# Designing a nanobody against a lysine-rich edge of RepA

The target is the N-terminal part of replication initiator protein A (RepA) from Bacillota, a protein that helps start DNA replication. The site poses a mixed problem. Greasy patches sit among lysines and an arginine, with few acidic groups to pair with, and exposed backbone offers hydrogen bonds. A binder must cover the greasy parts without crowding its own positive charges against the target's.

Structures and outcomes alike are computed, not measured: effects on binding were judged from modelled complexes. Whether any of these designs binds is unknown.

Target, RepA N-terminus: MFYKVPKALFTEEKYRSVSTDAKMLYGLLLDRMHLSAKNGWTDKQGRVYQFFTVKEARDKLRFGHEKICKLFSELERADLIVRKRQGQGKPSIIYLKKF

Starting nanobody: QVQLQESGGGLVQAGGSLRLSCAASGRTFSNYDMGWFRQAPGKEREFVATVLWSGGITVYADFVKGRFTLSRDNAKNMVYLQMNSLKPEDTAVYYCGARSGRFVLKSAEDVDYWGQGTQVTVSS

In silico complex, binder last:
Amino acid sequence: MFYKVPKALFTEEKYRSVSTDAKMLYGLLLDRMHLSAKNGWTDKQGRVYQFFTVKEARDKLRFGHEKICKLFSELERADLIVRKRQGQGKPSIIYLKKF
Amino acid sequence: QVQLQESGGGLVQAGGSLRLSCAASGRTFSNYDMGWFRQAPGKEREFVATVLWSGGITVYADFVKGRFTLSRDNAKNMVYLQMNSLKPEDTAVYYCGARSGRFVLKSAEDVDYWGQGTQVTVSS
């Protein structure tokens, strides 16, 4: 068993500034996409989303909270995810964007 | 720019299997998510399954419940839908669709190109 990280994240110039750790986070989000679809997590337009928490990312990547938040921000700036806040006490919704 | 041709439909008894094929033309085949959709009489076209253009991730509609398997062969420009344990409710025209958008969708929205469809009829 292994996680798949798209080669495009390493070969495309537009992703050159995305850190290796952020590329790994993308790979984790990609691996979870089938689970999100299976759980029926879709918006009104049928877009599949995730509730992939900072805590879960910390557990899998073994980084601290601040680092994980930075990695999500890197992916947002690279247009590789969209995050939507759900308000008080609710986890953010994450949409994975195709590389 | 992309032309899609479905095949493999037919009449089958409940519990049976069919394998649908979609042949794509065009050198941009690998740039699209390829999916299968279906439309029963009097109903809207609904999502069945899609495989991302990277080839590694497949998304299925809830009603599939493990009965269908989608695969993609970029070298041959082919997409296959293996349908097992067919039920009369699966009776519909099945369409191949190609989508270039950047979000993963479980709907028939934003499909760029459609095939002409292949009839699947499941008798009880």

Residues are numbered sequentially along each chain, not by an antibody scheme. In the starting model, the binder's CDR3 did most of the work. Arg102 formed a salt bridge with target Asp79, while Val104 and Lys106 paired backbone to backbone with Val48 and Gly46. In CDR1, Asp33 formed a salt bridge with target Lys98.

## The CDR3 tip and its CDR2 neighbours

The first variant combined Phe103 to Leu with Leu105 to Tyr. Phe103 had rested against target Arg47, Val82, Tyr95 and Lys97, and Leu105 against Gly46 and Arg47. Predicted affinity decreased sharply, so the starting design stayed the reference. The new side chains could not be placed reliably, and the contacts do not explain the drop.

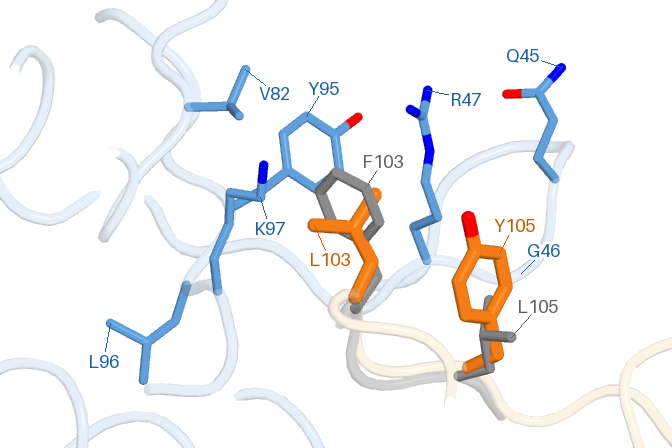
Phe103 to Leu and Leu105 to Tyr near target Arg47, Tyr95 and Lys97, with old side chains in gray, new ones in orange and target residues in blue. Only one of the repeated predictions is pictured each time, with dashes for its possible hydrogen bonds; a bond that most other predictions lack is treated as absent in the text.

Next came Ile57 to Leu in CDR2 with Lys106 to Leu in CDR3. Ile57 had touched target Leu30 and Met33. The Lys106 side chain had hydrogen-bonded to the backbone of Ala37 and lain against Ala37, Thr42 and Val48. The pair came out behind in the prediction and was dropped. Its new contacts were unresolved, but leucine cannot make the lysine's side-chain hydrogen bond, which may have contributed.

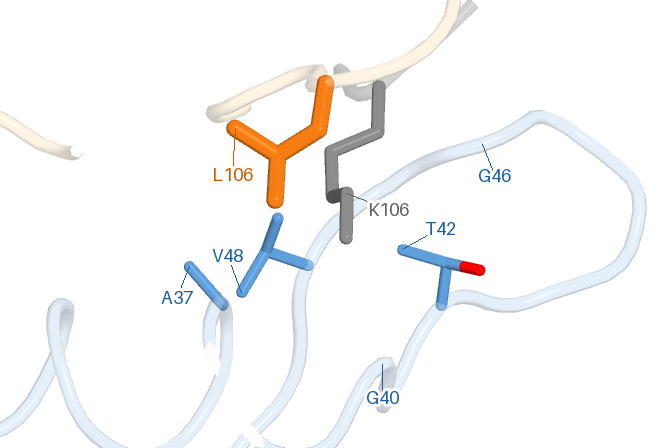
Lys106 to Leu, beside target Ala37, Thr42 and Val48.

Another variant joined Trp53 to Tyr with Lys106 to Arg. Trp53, in CDR2, had covered target Lys98 and Phe99; Lys106 had the contacts just described. This variant was predicted to bind much worse, and the starting design remained the best so far. No dependable contacts emerged for either new residue. Arginine is bulkier than lysine, so it may have fitted poorly at position 106.

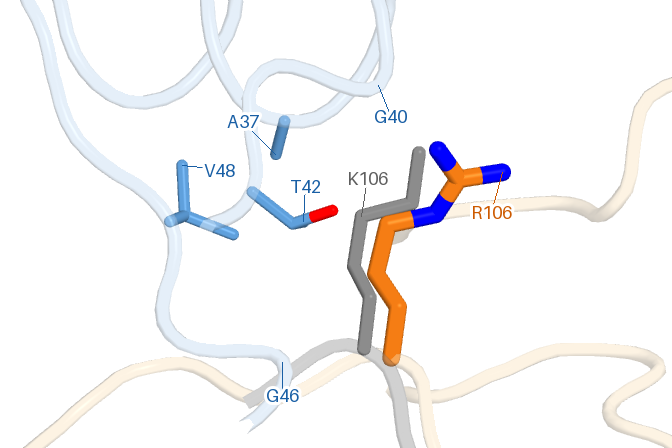
Lys106 to Arg, beside target Ala37, Thr42 and Val48.

## Along the CDR3 loop

Three substitutions were then made together: Gly101 to Ser, Leu105 to Tyr and Glu109 to Tyr. The backbone of Gly101 had hydrogen-bonded to target Lys98, Leu105 had rested on Gly46 and Arg47, and Glu109 had only grazed Gln45. Predicted affinity increased, and all three were carried forward. Ser101 kept the backbone bond and Tyr105 kept its neighbours, while Tyr109 made no lasting contact. Asn31 in CDR1 gained a backbone hydrogen bond to Lys98, but some contacts of Asp33, Ile57 and Val59 disappeared. This mixed balance does not explain the gain.

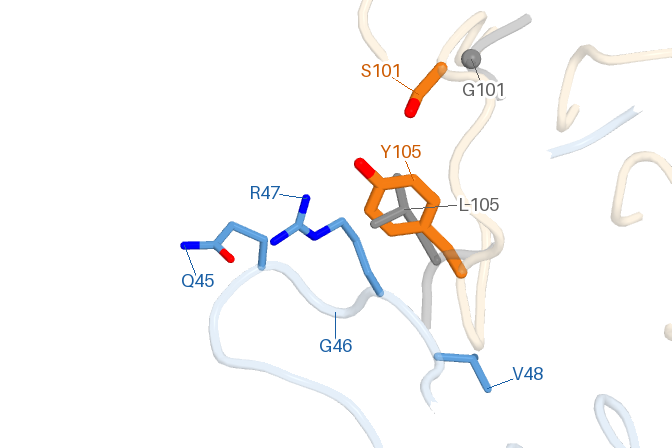
Leu105 to Tyr and Gly101 to Ser, near target Gly46, Arg47 and Val48.

From this new best design, Arg102 was changed to Thr and Phe103 to Lys. Arg102 had held its salt bridge with target Asp79, and its side chain had hydrogen-bonded to the backbone of Asp79 and Lys98. Phe103 still covered Arg47, Val82, Tyr95 and Lys97. The outcome was a large predicted loss, and neither change was kept. The model left the new contacts uncertain, but threonine has no charge to pair with Asp79, a likely handicap.

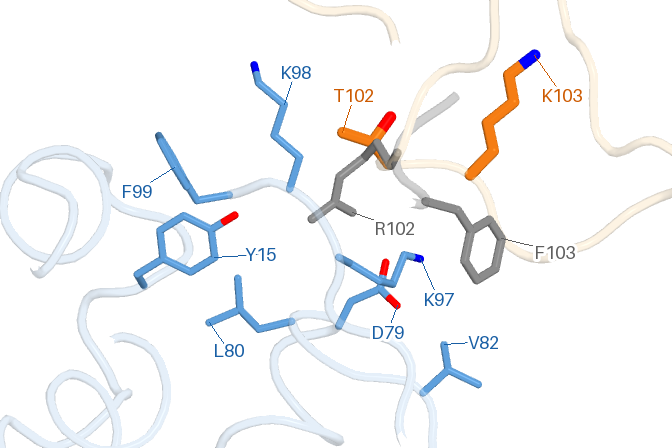
Arg102 to Thr and Phe103 to Lys, around target Asp79, Lys97 and Lys98.

A more basic variant carried Ser101 to Arg, Phe103 to Arg and Lys106 to Arg. Before the change, the Ser101 backbone bonded to target Lys98, Phe103 kept its four neighbours, and Lys106 lay against Thr42 while pairing through its backbone with Gly46. The trio was expected to reduce affinity greatly, so the best design so far was unchanged. The arginines had no trustworthy placement. A positive charge at position 103, near Arg47 and Lys97, was probably repelled.

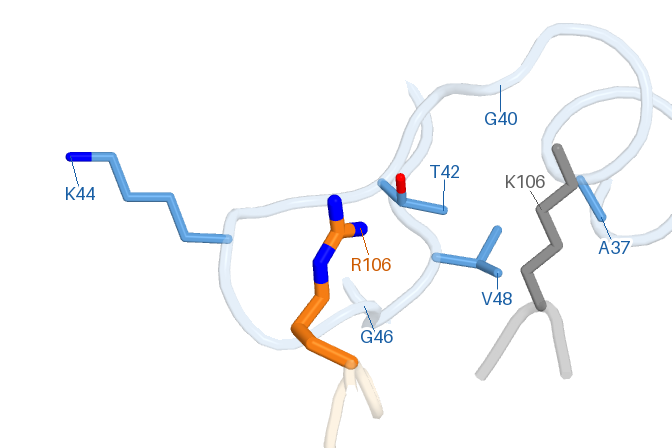
Lys106 to Arg laid onto the earlier design's pose, beside target Ala37, Thr42 and Val48.

Arg99 to Pro and Ser101 to Asp were tested next. Arg99 had no lasting target contact; Ser101 offered its backbone bond to Lys98. This variant fell far behind in the prediction and was set aside. An acid near Lys98 might look attractive, yet the modelled contacts were too uncertain to show a benefit. Proline's rigidity may have disturbed the loop.

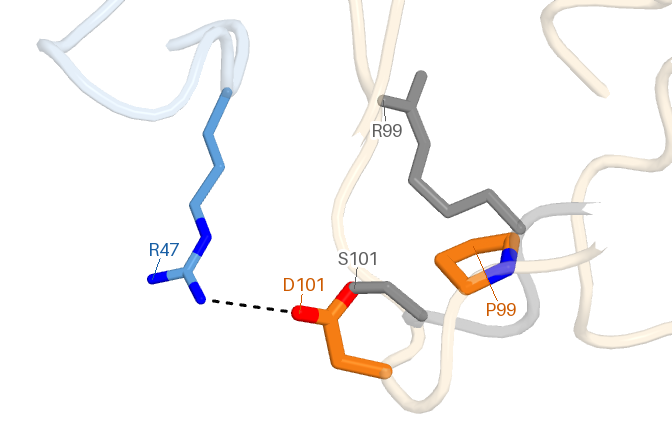
Ser101 to Asp and Arg99 to Pro, with target Arg47 drawn.

## CDR1 beside Lys98

In CDR1, Asn31 was changed to Phe and Asp33 to Trp. Asn31 had rested on target Lys98 and bonded to it through its backbone, while Asp33 supplied a salt bridge to the same lysine. The aromatic pair was predicted to bind much worse, and both original residues stayed. Where the new rings would sit was unclear. Tryptophan cannot replace the negative charge of Asp33, which plausibly mattered.

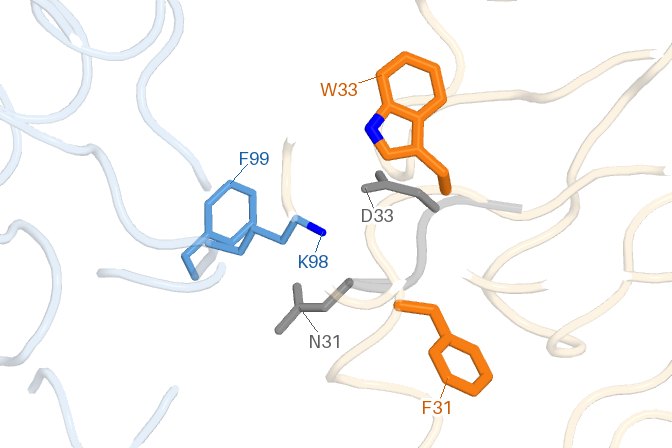
Asn31 to Phe and Asp33 to Trp laid onto the earlier design's pose, near target Lys98 and Phe99.

## Arg102 and the middle of CDR3

Attention returned to Arg102, now changed to Ile alongside Lys106 to Leu. Arg102 still held Asp79, and Lys106 touched Thr42 and paired with Gly46. Predicted affinity dropped heavily, leaving the best design so far in place. No settled contacts were available for comparison, but isoleucine, being uncharged, cannot keep the salt bridge with Asp79.

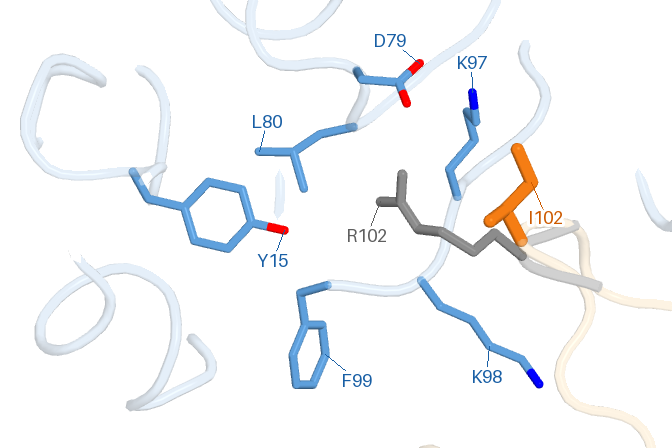
Arg102 to Ile, near target Asp79, Lys97 and Lys98.

Ser101 to Glu was then paired with Arg102 to Tyr, altering the backbone contact with Lys98 and the salt bridge with Asp79 at once. Again the prediction was far worse, and neither substitution was retained. The new positions were poorly defined. Tyrosine can form hydrogen bonds but lacks arginine's positive charge, a reasonable explanation for at least part of the loss.

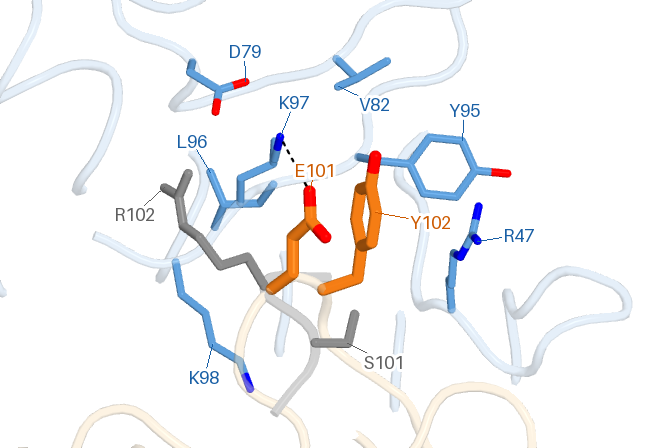
Arg102 to Tyr and Ser101 to Glu, around target Asp79, Lys97 and Lys98.

The next variant combined Phe103 to Leu with Lys106 to Leu. Phe103 had covered Arg47, Val82, Tyr95 and Lys97; Lys106 had touched only Thr42 with its side chain. This pair came out ahead in the prediction and became part of the best design so far. Leu103 kept only Lys97, but Leu106 reached Ala37, Thr42 and Val48 while preserving the backbone pairing with Gly46. Leu52 and Trp53 gained contact with Met33, and Ile57 with His34, whereas Asn31 lost Lys98 and Tyr105 lost Gly46. Leucine's greasy side chain probably suits Ala37 and Val48, though the two changes were not separated.

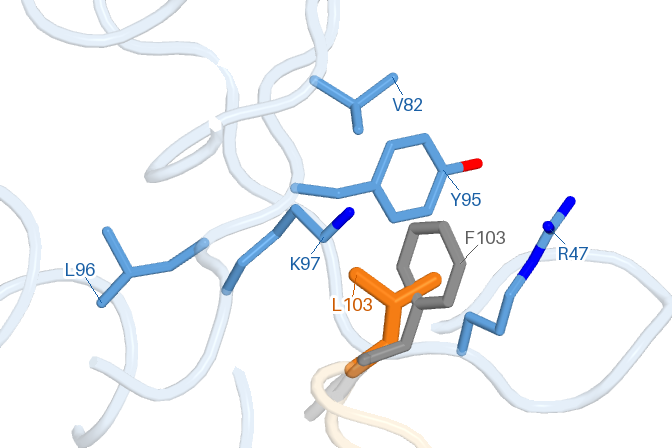
Phe103 to Leu, near target Arg47, Val82, Tyr95 and Lys97.

Arg102 to Leu, Tyr105 to Leu and Tyr109 to Glu followed. Arg102 gripped Asp79, Tyr105 rested on Arg47, and Tyr109 now touched and hydrogen-bonded to Gln45. The combination was expected to weaken binding severely and was not carried forward. Its contacts could not be resolved; loss of the charge facing Asp79 is the simplest suspect.

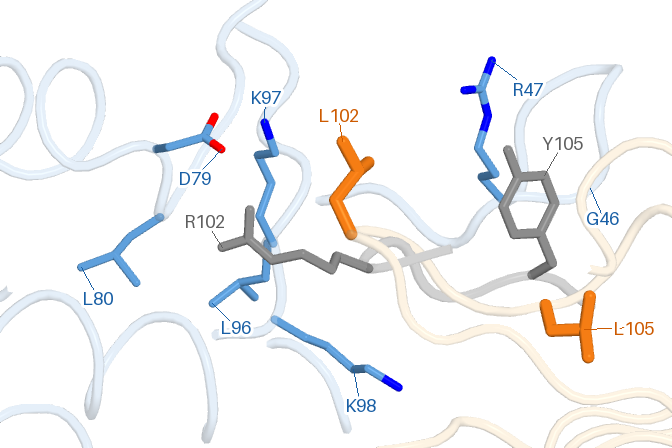
Arg102 to Leu and Tyr105 to Leu, near target Arg47, Asp79 and Lys97.

## Position 53 and the loop opposite

Trp53 to Arg was introduced with Tyr105 to Met and Ser107 to Ala. Trp53 now covered Leu30, Met33, Leu96, Lys97, Lys98 and Phe99. Tyr105 rested on Arg47, and the Ser107 side chain hydrogen-bonded to the backbone of Gln45. Predicted affinity fell by a wide margin, and the previous best held. The new arrangement was uncertain, but alanine cannot make the serine's side-chain hydrogen bond.

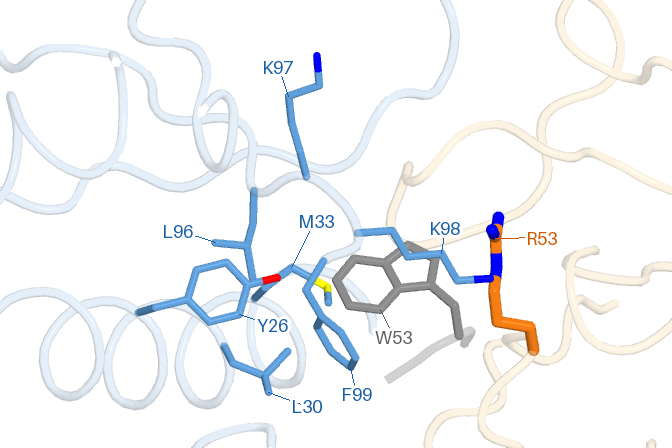
Trp53 to Arg laid onto the earlier design's pose, near target Met33, Leu96, Lys98 and Phe99.

The same Trp53 to Arg substitution was also combined with Val104 to Ile and Tyr109 to Glu. Val104 had touched Met33 and Val48 and paired with Val48 through its backbone; Tyr109 had bonded to Gln45. This variant, too, was predicted to bind far worse and was discarded. Arg53 sat near the like-charged Lys98, and Glu109 touched Gln45 without the hydrogen bond. Ile104 kept its pairing and reached Lys98 but lost Met33, perhaps because its extra bulk changed the fit.

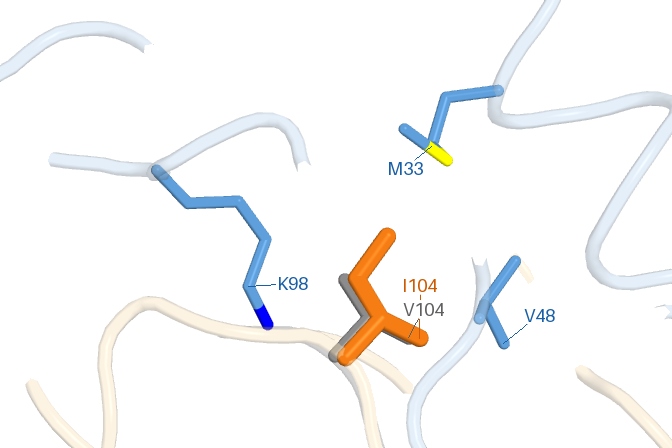
Val104 to Ile, near target Met33, Val48 and Lys98.

Trp53 to Arg then appeared with just one partner, Tyr105 to Ile. The broad contacts of Trp53 and the Arg47 contact of Tyr105 were at stake. Predicted affinity increased greatly, and both substitutions were carried forward. Ile105 touched Gly46 and Arg47. The Arg102 side chain added a hydrogen bond to the backbone of Lys97, and Leu103 gained Arg47 and a backbone bond to Lys98. Leu52 lost Met33, and Tyr109 lost its hydrogen bond to Gln45. Arg53 itself sat near Lys98 despite the like charge, so its own contacts do not explain the improvement.

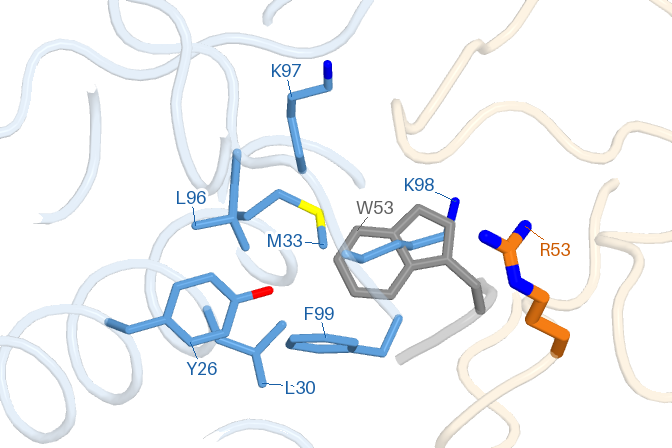
Trp53 to Arg, near target Met33, Leu96, Lys98 and Phe99.

One more variant changed Arg53 to Phe and Leu106 to Trp. Arg53 had only its awkward proximity to Lys98, while Leu106 covered Ala37, Thr42 and Val48. The result was a large predicted decrease, so both residues reverted. Neither aromatic side chain had a dependable placement. Tryptophan is much larger than leucine and may not have fitted at position 106.

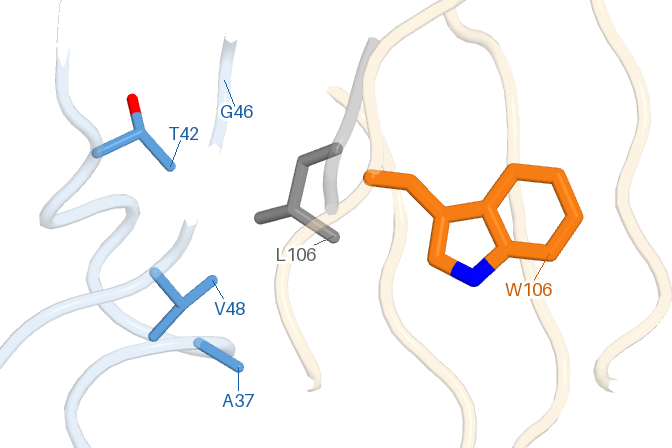
Leu106 to Trp laid onto the earlier design's pose, near target Ala37, Thr42 and Val48.

## What this target wants from a binder

The overall best design is the one that gained Arg53 and Ile105, predicted to bind far better than the starting nanobody.

Final design: QVQLQESGGGLVQAGGSLRLSCAASGRTFSNYDMGWFRQAPGKEREFVATVLRSGGITVYADFVKGRFTLSRDNAKNMVYLQMNSLKPEDTAVYYCGARSSRLVILSAYDVDYWGQGTQVTVSS

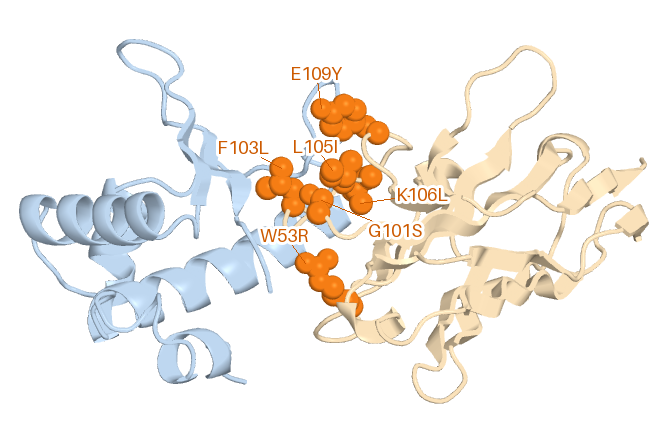
The whole final complex, with the target in pale blue, the binder in pale orange and the side chains that differ from the start as orange spheres.

The predictions favor a positively charged Arg102 facing Asp79: Thr, Ile, Tyr and Leu all appeared in much weaker variants, though always with other changes. They also favor keeping Asp33 as the acidic partner of Lys98, on the evidence of one paired test.

Position 106 seems to want a compact, greasy side chain against Ala37 and Val48. Leucine succeeded only in some company, while variants with bulkier Arg or Trp did poorly. At 105, Ile belongs to the best combination, touching Gly46 and Arg47. Val104 and Ser107 are sensible to keep, for contact with Met33 and Val48 and for the bond to Gln45.

At 103, Leu worked in the right setting, whereas Lys and Arg, facing a basic surface, are best avoided. Small Ser101 fared better than charged replacements, and Tyr109 better than Glu, but none of these was tested alone. Arg53 remains the puzzle: it is favored with Ile105, yet failed in other combinations, so it should not be read as a general call for positive charge.